Side-chain swaps in a minibinder against a Streptomyces ricin B lectin domain-containing protein

The target is a ricin B lectin domain-containing protein from Streptomyces.

Target sequence: MPLSRKIAPIAALALATLVPAGIANAAPAPAPELQVPIGQAVHIDHVLTDTHIMSSHWRGDAASNVQLFEDYDSTHGAGEKWIFRATGLRDQVRIENSGGQYCLQPGDPANAVVGTQIVQRTCSTGSKAQRWTLESNGTTAEFTIRPYEDDSLAITPATNDRYSTLRLGQTDGPGHINQLFRIRYSDL

Starting binder sequence: MTPDEVLKELLKAKDPVEFFNRFFKYIKNASPEEIIELVRKHPDILPEKLFEAMENLTPEEREVAATMQLLAHLGPDASDEKLKKAIKKVRGM

Backbone model:
């Protein structure tokens, strides 16, 4: 069983300290770990291309495909943002479009393999295909997005350009550079 | 032609790349008013059909397709002036 960089998305309060001597025996600094906001709409940025995951249905409130895209206009940001939802299992989330209750999943959940398109479909708490593990690459910020049912796969762009479609691709270890994402918070 | 008749003609494309080519050609040749009516009525299906083409387009063609996706998504909410600027942008590509 691989011991990957799966970390608790939100509730981990681990304290370990390397704090300078000026803070007398302060509580240990927490171990560096990926922080995943629950319930907050964010962008999921693609590190290599500096684009983000977006529903090809721009408002995000219908079943659609998903793709990499750029920011264009703040007036149509709903389909560009995603909300991580807790599943009740550590390190596992659903990824819901901020425009509606549509969640990321493989397009063919019964046959989720390398090449399977990534889509959004009506969120279902009973769907294992809508459950994802965010696996850190050893940083506090960068992660792969892996199917809960198969952590040898990750969300992968079809090309390394800024409008690529998304599919499942083979991954290993910390992931390939084109499989790395990071959370971008709305600066309000 | 009505927006529905235009969409029906575009959807006769045999594959996604042909859809991209037909839609790009339509934007280059139709009046701005016709294009505005189309994207206001069909803002969702047009970007989805363009999405289906993306993997099989060149990088330059993907820029055009993405710009046409934006034009369609602006359709319901943007002013005629903003839509005409977006149409001009597509036509210059």

Every structure and binding outcome described here is computed rather than measured.

Round 1 makes Asp44→Glu + Arg62→Lys in the binder. With these swaps, recognition of the target is predicted to deteriorate. Originally, Asp44 in helix 4 touches target His57, and Arg62 in helix 5 forms a salt bridge with target Asp161. Both charges are conserved, so side-chain geometry may matter, but the variant cannot be placed reliably. The starting binder remains the working design.

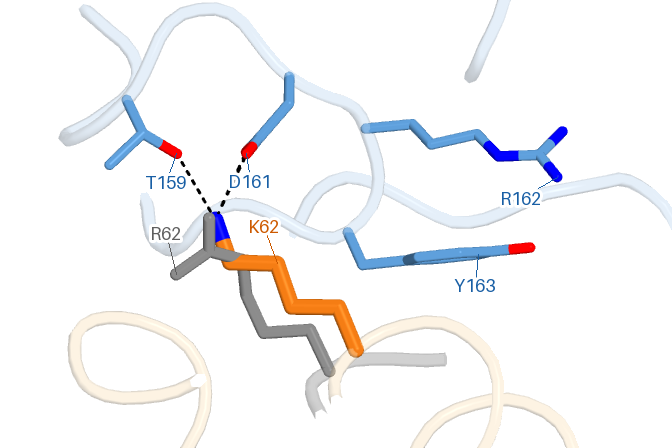
Arg62→Lys near target Asp161, Arg162 and Tyr163, with the old side chain gray, the new one orange and target residues blue. These views use one predicted model apiece and draw its polar contacts as dashes; the text goes by what most predictions agree on, which may be fewer bonds.

Round 2 tests Pro47→Met + Leu70→Lys, which is predicted to strengthen the interaction. In helix 4, Met47 rests against target Ser56, which proline only grazed. In helix 5, Lys70 keeps leucine's contacts with target Phe69 and Tyr72, adding a salt bridge to target Glu70 and a backbone hydrogen bond with Tyr72. Lysine plausibly suits this site because its hydrocarbon stem lies along the rings while its tip reaches the acid. Both swaps enter the working design.

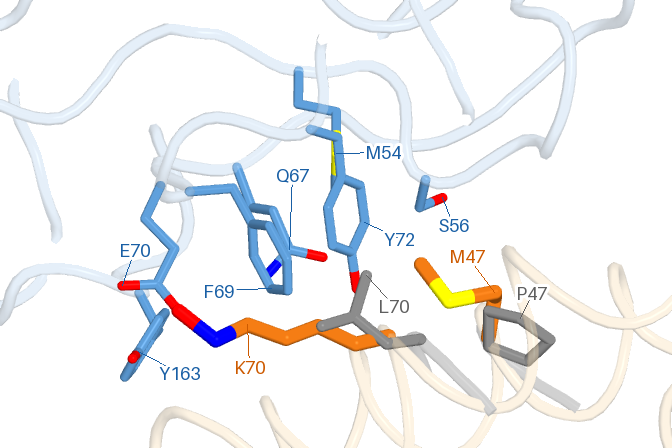
Leu70→Lys and Pro47→Met with target Ser56, Phe69, Glu70 and Tyr72.

In round 3, with Phe51→Asn + Asp77→Ile, binding is expected to decrease relative to the working design. Phe51 in helix 4 covers target Asn65, Val66, Gln67, Gln117 and Thr165, whereas asparagine reaches only Asn65 and Gln67, hydrogen bonding to both. Loop residue 77 touches target Trp58 either way. The new bonds may not repay the loss of broad aromatic contact. Neither swap is kept.

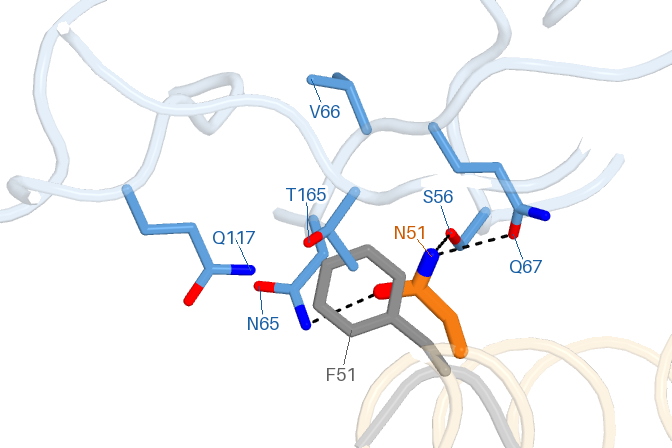
Phe51→Asn with target Asn65, Val66, Gln67, Gln117 and Thr165.

Introduced in round 4, Asp44→Thr + Asp77→Glu is a predicted improvement for binding. Threonine stays against target His57 but gives up hydrogen bonds to that residue and the target Trp58 backbone. Glu77 retains the Trp58 contact and gains a salt bridge with target Arg59, presumably through its longer reach. Binder His73 also acquires a hydrogen bond to the target Ser56 backbone. The pair is carried forward, with the share of each swap unresolved.

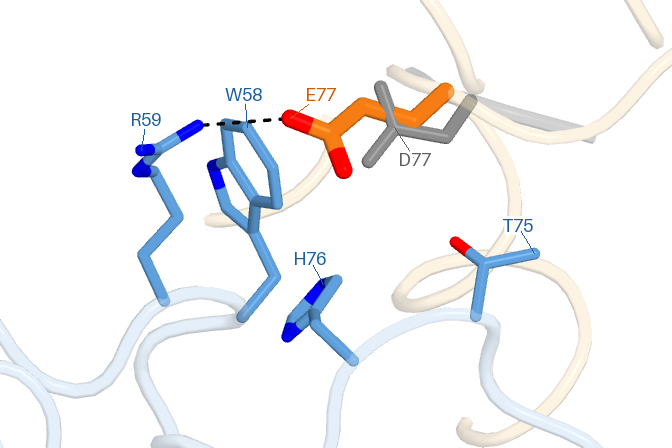
Asp77→Glu with target Trp58 and Arg59.

Should Thr44→Asp + Met54→Tyr + Ala66→Ile be made, as in round 5, predicted recognition deteriorates sharply. Asp44 recovers its bond to the target Trp58 backbone. Binder residue 54, in helix 4, trades contact with target Tyr163 for a hydrogen bond to target Asp161. In helix 5, Ile66 keeps alanine's contact with Tyr163 but loses target Phe69, while binder Glu63 loses its bonds to target Arg162 and Tyr163. Two bulkier side chains may crowd the region around Tyr163. All three swaps are dropped.

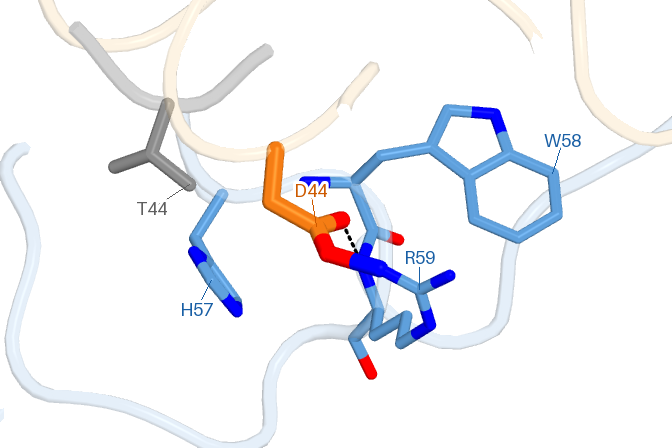
Thr44→Asp with target His57, Trp58 and Arg59.

Round 6 takes Thr44→Asp + Met54→Tyr alone, and the pair greatly weakens the predicted interaction. Asp44 hydrogen bonds to target His57 and the Trp58 backbone, while Tyr54 bonds to target Asp161 and lies against Tyr163, Ser164 and Thr165. However, binder Pro43, Met47 and Ala66 lose contact with target Trp58, Ser56 and Phe69, respectively. The local gains may come at the expense of fit elsewhere, and the pair is discarded.

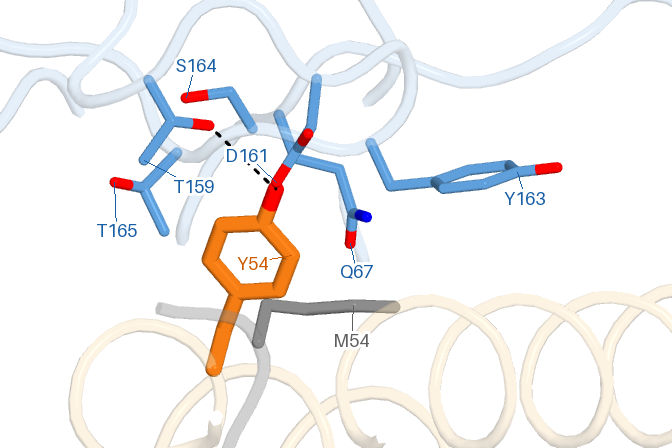
Met54→Tyr with target Asp161, Tyr163, Ser164 and Thr165.

For the round 7 variant, Thr44→Asp + Met54→Tyr + Thr67→Pro, binding is expected to fall far below that of the working design. No dependable complex emerges. Binder Thr67 has no stable target contact, but proline lacks a backbone amide hydrogen and could distort helix 5. The other two swaps already fare badly without it, so its own cost is unknown. None is kept.

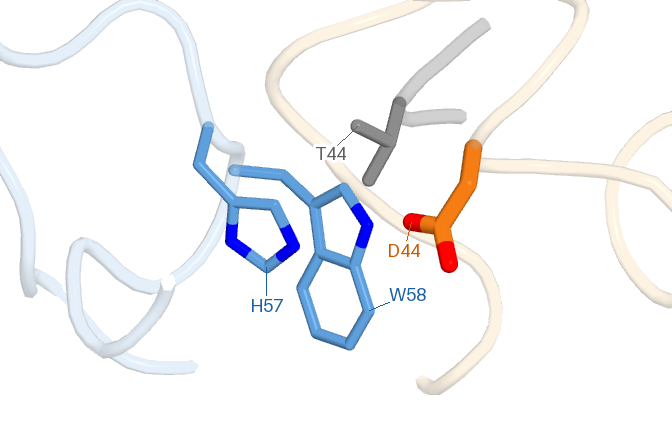
Thr44→Asp with target His57 and Trp58.

Introduced in round 8, Met54→Tyr + Lys84→Arg is a large predicted setback. Tyr54 again bonds to target Asp161 and touches Tyr163 and Ser164, while binder His73 loses its packing against target Ser56. Residue 84, in helix 6, makes no lasting target contact in either form. Suspicion therefore falls on tyrosine in these surroundings, although the contacts do not explain so large a loss. The working design stands.

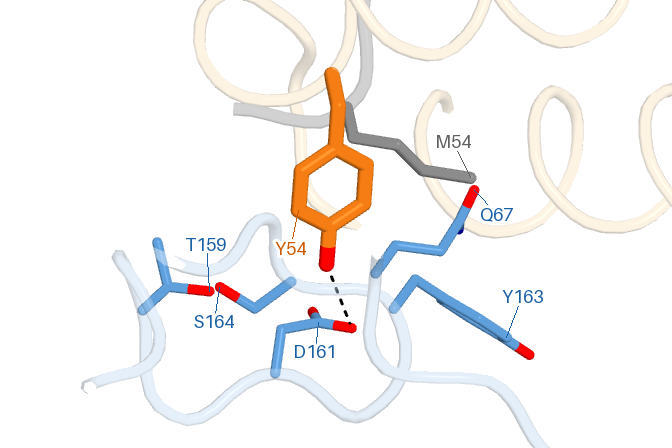
Met54→Tyr with target Asp161, Tyr163 and Ser164.

Should round 9's Met54→Tyr + Ala66→Ile be made, modelled recognition declines steeply. The binder's methionine and alanine both adjoin target Tyr163, so enlarging them together could overfill that space. The variant's position on the target is too uncertain to confirm this, and it is set aside.

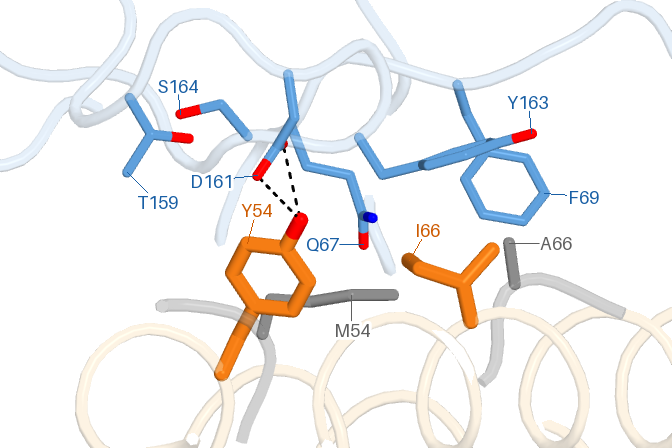
Met54→Tyr and Ala66→Ile with target Phe69, Asp161 and Tyr163.

Round 10 combines Thr44→Asp + Ala66→Ile + Thr67→Pro, which severely weakens the predicted interaction. Again there is no trustworthy binding arrangement. Binder Met54 is intact here, so tyrosine cannot be responsible. A β-branched residue followed by proline may disrupt helix 5 where Ala66 meets target Phe69 and Tyr163. The swaps are not retained.

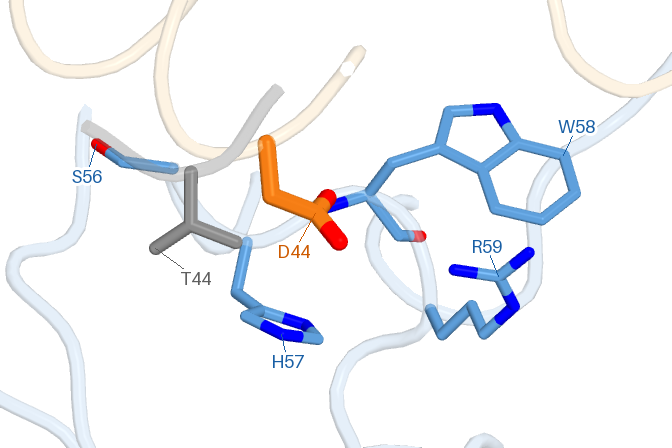
Thr44→Asp with target Ser56, His57, Trp58 and Arg59.

With His73→Gln + Glu77→Leu in round 11, binding is expected to decrease greatly. His73 in helix 5 contacts target Met54, Ser56, Trp58 and Tyr72, hydrogen bonding to the Ser56 backbone and to Tyr72. Glutamine keeps only the Met54 and Tyr72 contacts, without either bond. Leu77 still touches Trp58 but cannot pair with target Arg59. Losing both the ring and the charge probably loosens the hold on this target loop. Both swaps are dropped.

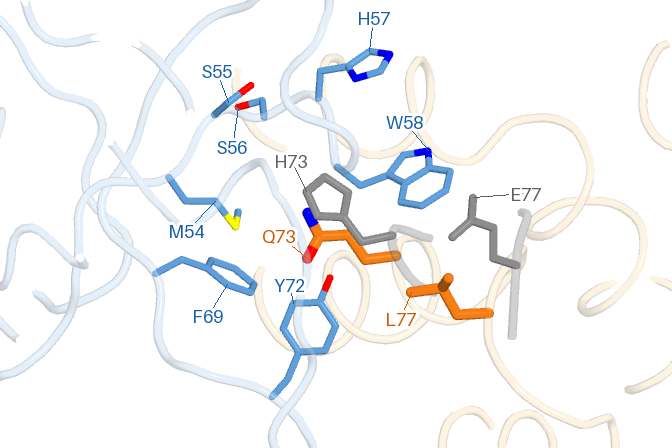
His73→Gln and Glu77→Leu with target Met54, Ser56, Trp58 and Tyr72.

In round 12, Phe51→Ser + Lys70→Asn is a major setback for predicted binding. Serine only brushes target Gln67 and Thr165, which phenylalanine covered along with Asn65. Asn70 keeps target Tyr72 but loses Phe69 and the Glu70 salt bridge. Both replacements appear too short to fill their sites, and neither is adopted.

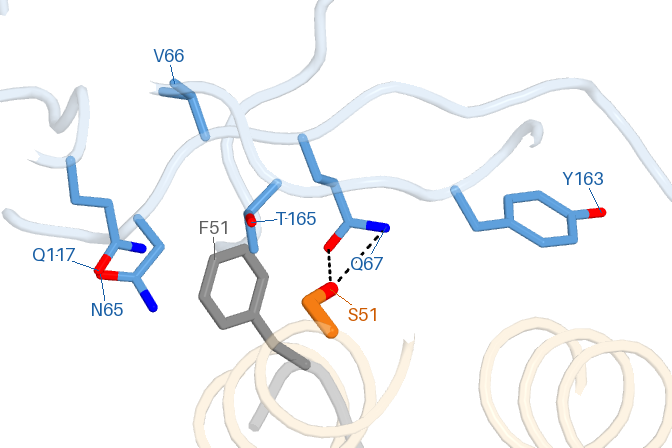
Phe51→Ser with target Asn65, Gln67 and Thr165.

Should Thr44→Asp + Met54→Tyr + Gln69→Leu be made, as in round 13, recognition is predicted to improve. In helix 5, Gln69 hydrogen bonded to target Gln67 and touched target Phe69, whereas leucine lies against target Tyr163. The binder shifts, and Met47 leaves target Ser56 for the hydrophobic target residues Met54, Trp58 and Phe69. Tyr54 touches Tyr163 and bonds to target Asp161. Asp44 gains a salt bridge with target Arg59 and bonds to the Trp58 and Arg59 backbones, despite nearing the like-charged target Asp61.

Only Gln69→Leu separates this variant from that of round 6, so leucine makes the difference in this background, perhaps by allowing a placement that accommodates Tyr54. Its effect alone is untested. All three swaps join the working design.

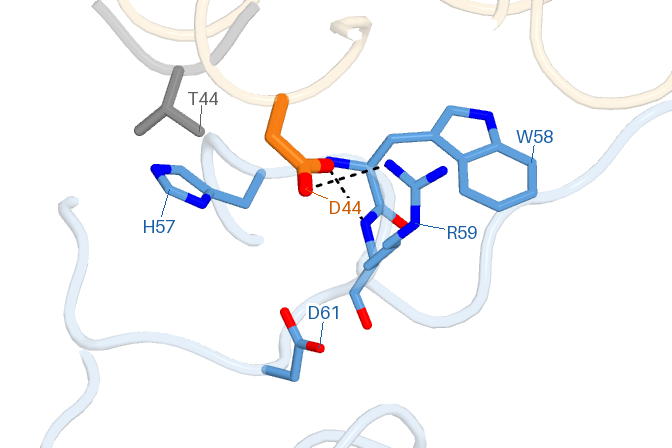
Thr44→Asp with target His57, Trp58, Arg59 and Asp61.

Round 14 tests Asp44→Met + Arg62→Lys, which is predicted to weaken the interaction considerably. Lys62 preserves the salt bridge with target Asp161. Met44 touches only target His57, forfeiting the Arg59 salt bridge and both backbone bonds, and binder Met47 loses target Met54 and Trp58. Aspartate's polar network seems important in the shifted placement, though a cost from lysine cannot be excluded. The pair is discarded.

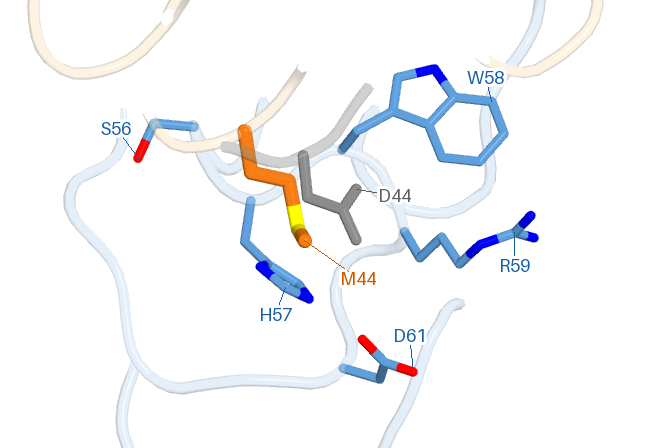
Asp44→Met with target His57, Trp58, Arg59 and Asp61.

For round 15's Glu55→Asp + Ala66→Glu, binding is expected to decrease. Residue 55 in helix 4 has only marginal target contact either way, and Glu66 touches target Tyr163 as alanine did. However, binder Tyr54 loses target Asp161, and binder Glu63 loses its salt bridge with target Arg162. A larger, charged residue at 66 may unsettle these neighbouring contacts. The working design is unchanged.

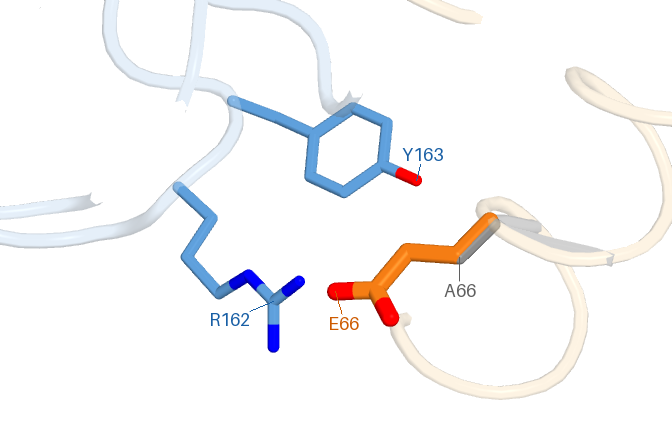
Ala66→Glu with target Arg162 and Tyr163.

Introduced in round 16, Met47→Ser + His73→Ile is a large predicted setback. Serine abandons target Met54, Trp58 and Phe69 and merely skims Ser56. Ile73 touches target Trp58 and Tyr72 but lacks histidine's Phe69 contact, its backbone bond with Trp58 and its hydrogen bond to target Glu80. Binder Asp44 also loses its bonds to the target backbone. Hydrophobic filling and polar anchoring thus seem to suffer together, and neither swap is kept.

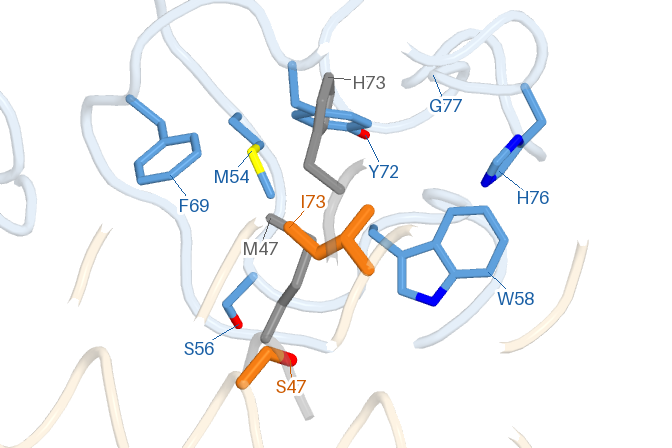
His73→Ile and Met47→Ser with target Met54, Ser56, Trp58, Phe69 and Tyr72.

Should Ala66→Leu + Glu77→Arg be made in round 17, predicted recognition deteriorates sharply. The variant has no reliable placement. Leucine may crowd target Tyr163, and arginine, replacing a residue beside target Trp58, could be repelled by target Arg59, but both explanations are conjecture. The swaps are dropped.

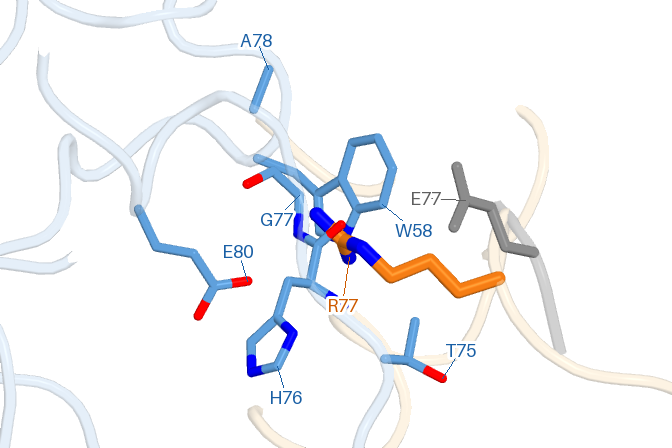
Glu77→Arg, with the variant laid onto the earlier design's pose, near target Trp58, His76 and Glu80.

The best design overall is that of round 13, which has a confidently modelled interface and is predicted to bind far better than the start. It carries Pro47→Met + Met54→Tyr + Gln69→Leu + Leu70→Lys + Asp77→Glu, with residue 44 back to aspartate.

Final binder sequence: MTPDEVLKELLKAKDPVEFFNRFFKYIKNASPEEIIELVRKHPDILMEKLFEAYENLTPEEREVAATMLKLAHLGPEASDEKLKKAIKKVRGM

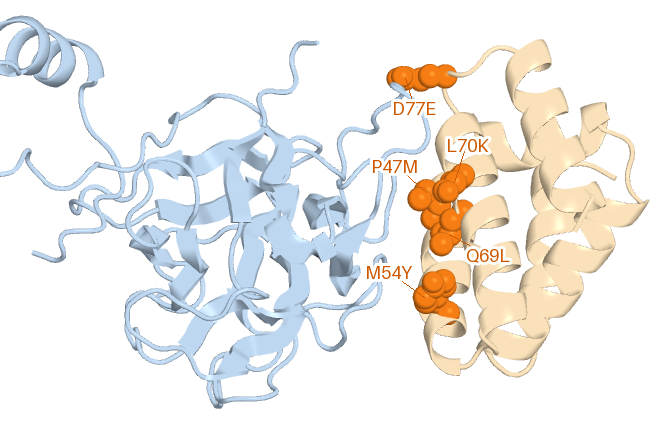
The whole final complex, with the target pale blue, the binder pale orange and side chains that differ from the start as orange spheres.

The predictions favor a binder that covers the target's aromatic residues and pairs with the charges around them. Near target Trp58 and Phe69, they favor a long hydrophobic Met47, an aromatic Phe51 and a His73 that both packs and hydrogen bonds. Around target Tyr163, they favor a small Ala66 and a hydrophobic Leu69, with Tyr54 succeeding only in the company of that leucine. The favored charge pairs are binder Asp44 with target Arg59, Arg62 with Asp161, Glu63 with Arg162, Lys70 with Glu70, and Lys82 with Asp73. Binder Glu77 is retained beside target Trp58, although its earlier salt bridge is absent from the final model.

The predictions disfavor variants with small polar residues at binder positions 47 or 51, larger residues at 66, proline at 67, a shortened, neutral side chain at 70, or replacement of His73 or Arg62. Because swaps were tested in groups, these preferences are inferences, and an added hydrogen bond is not enough to predict a gain when contacts elsewhere are lost.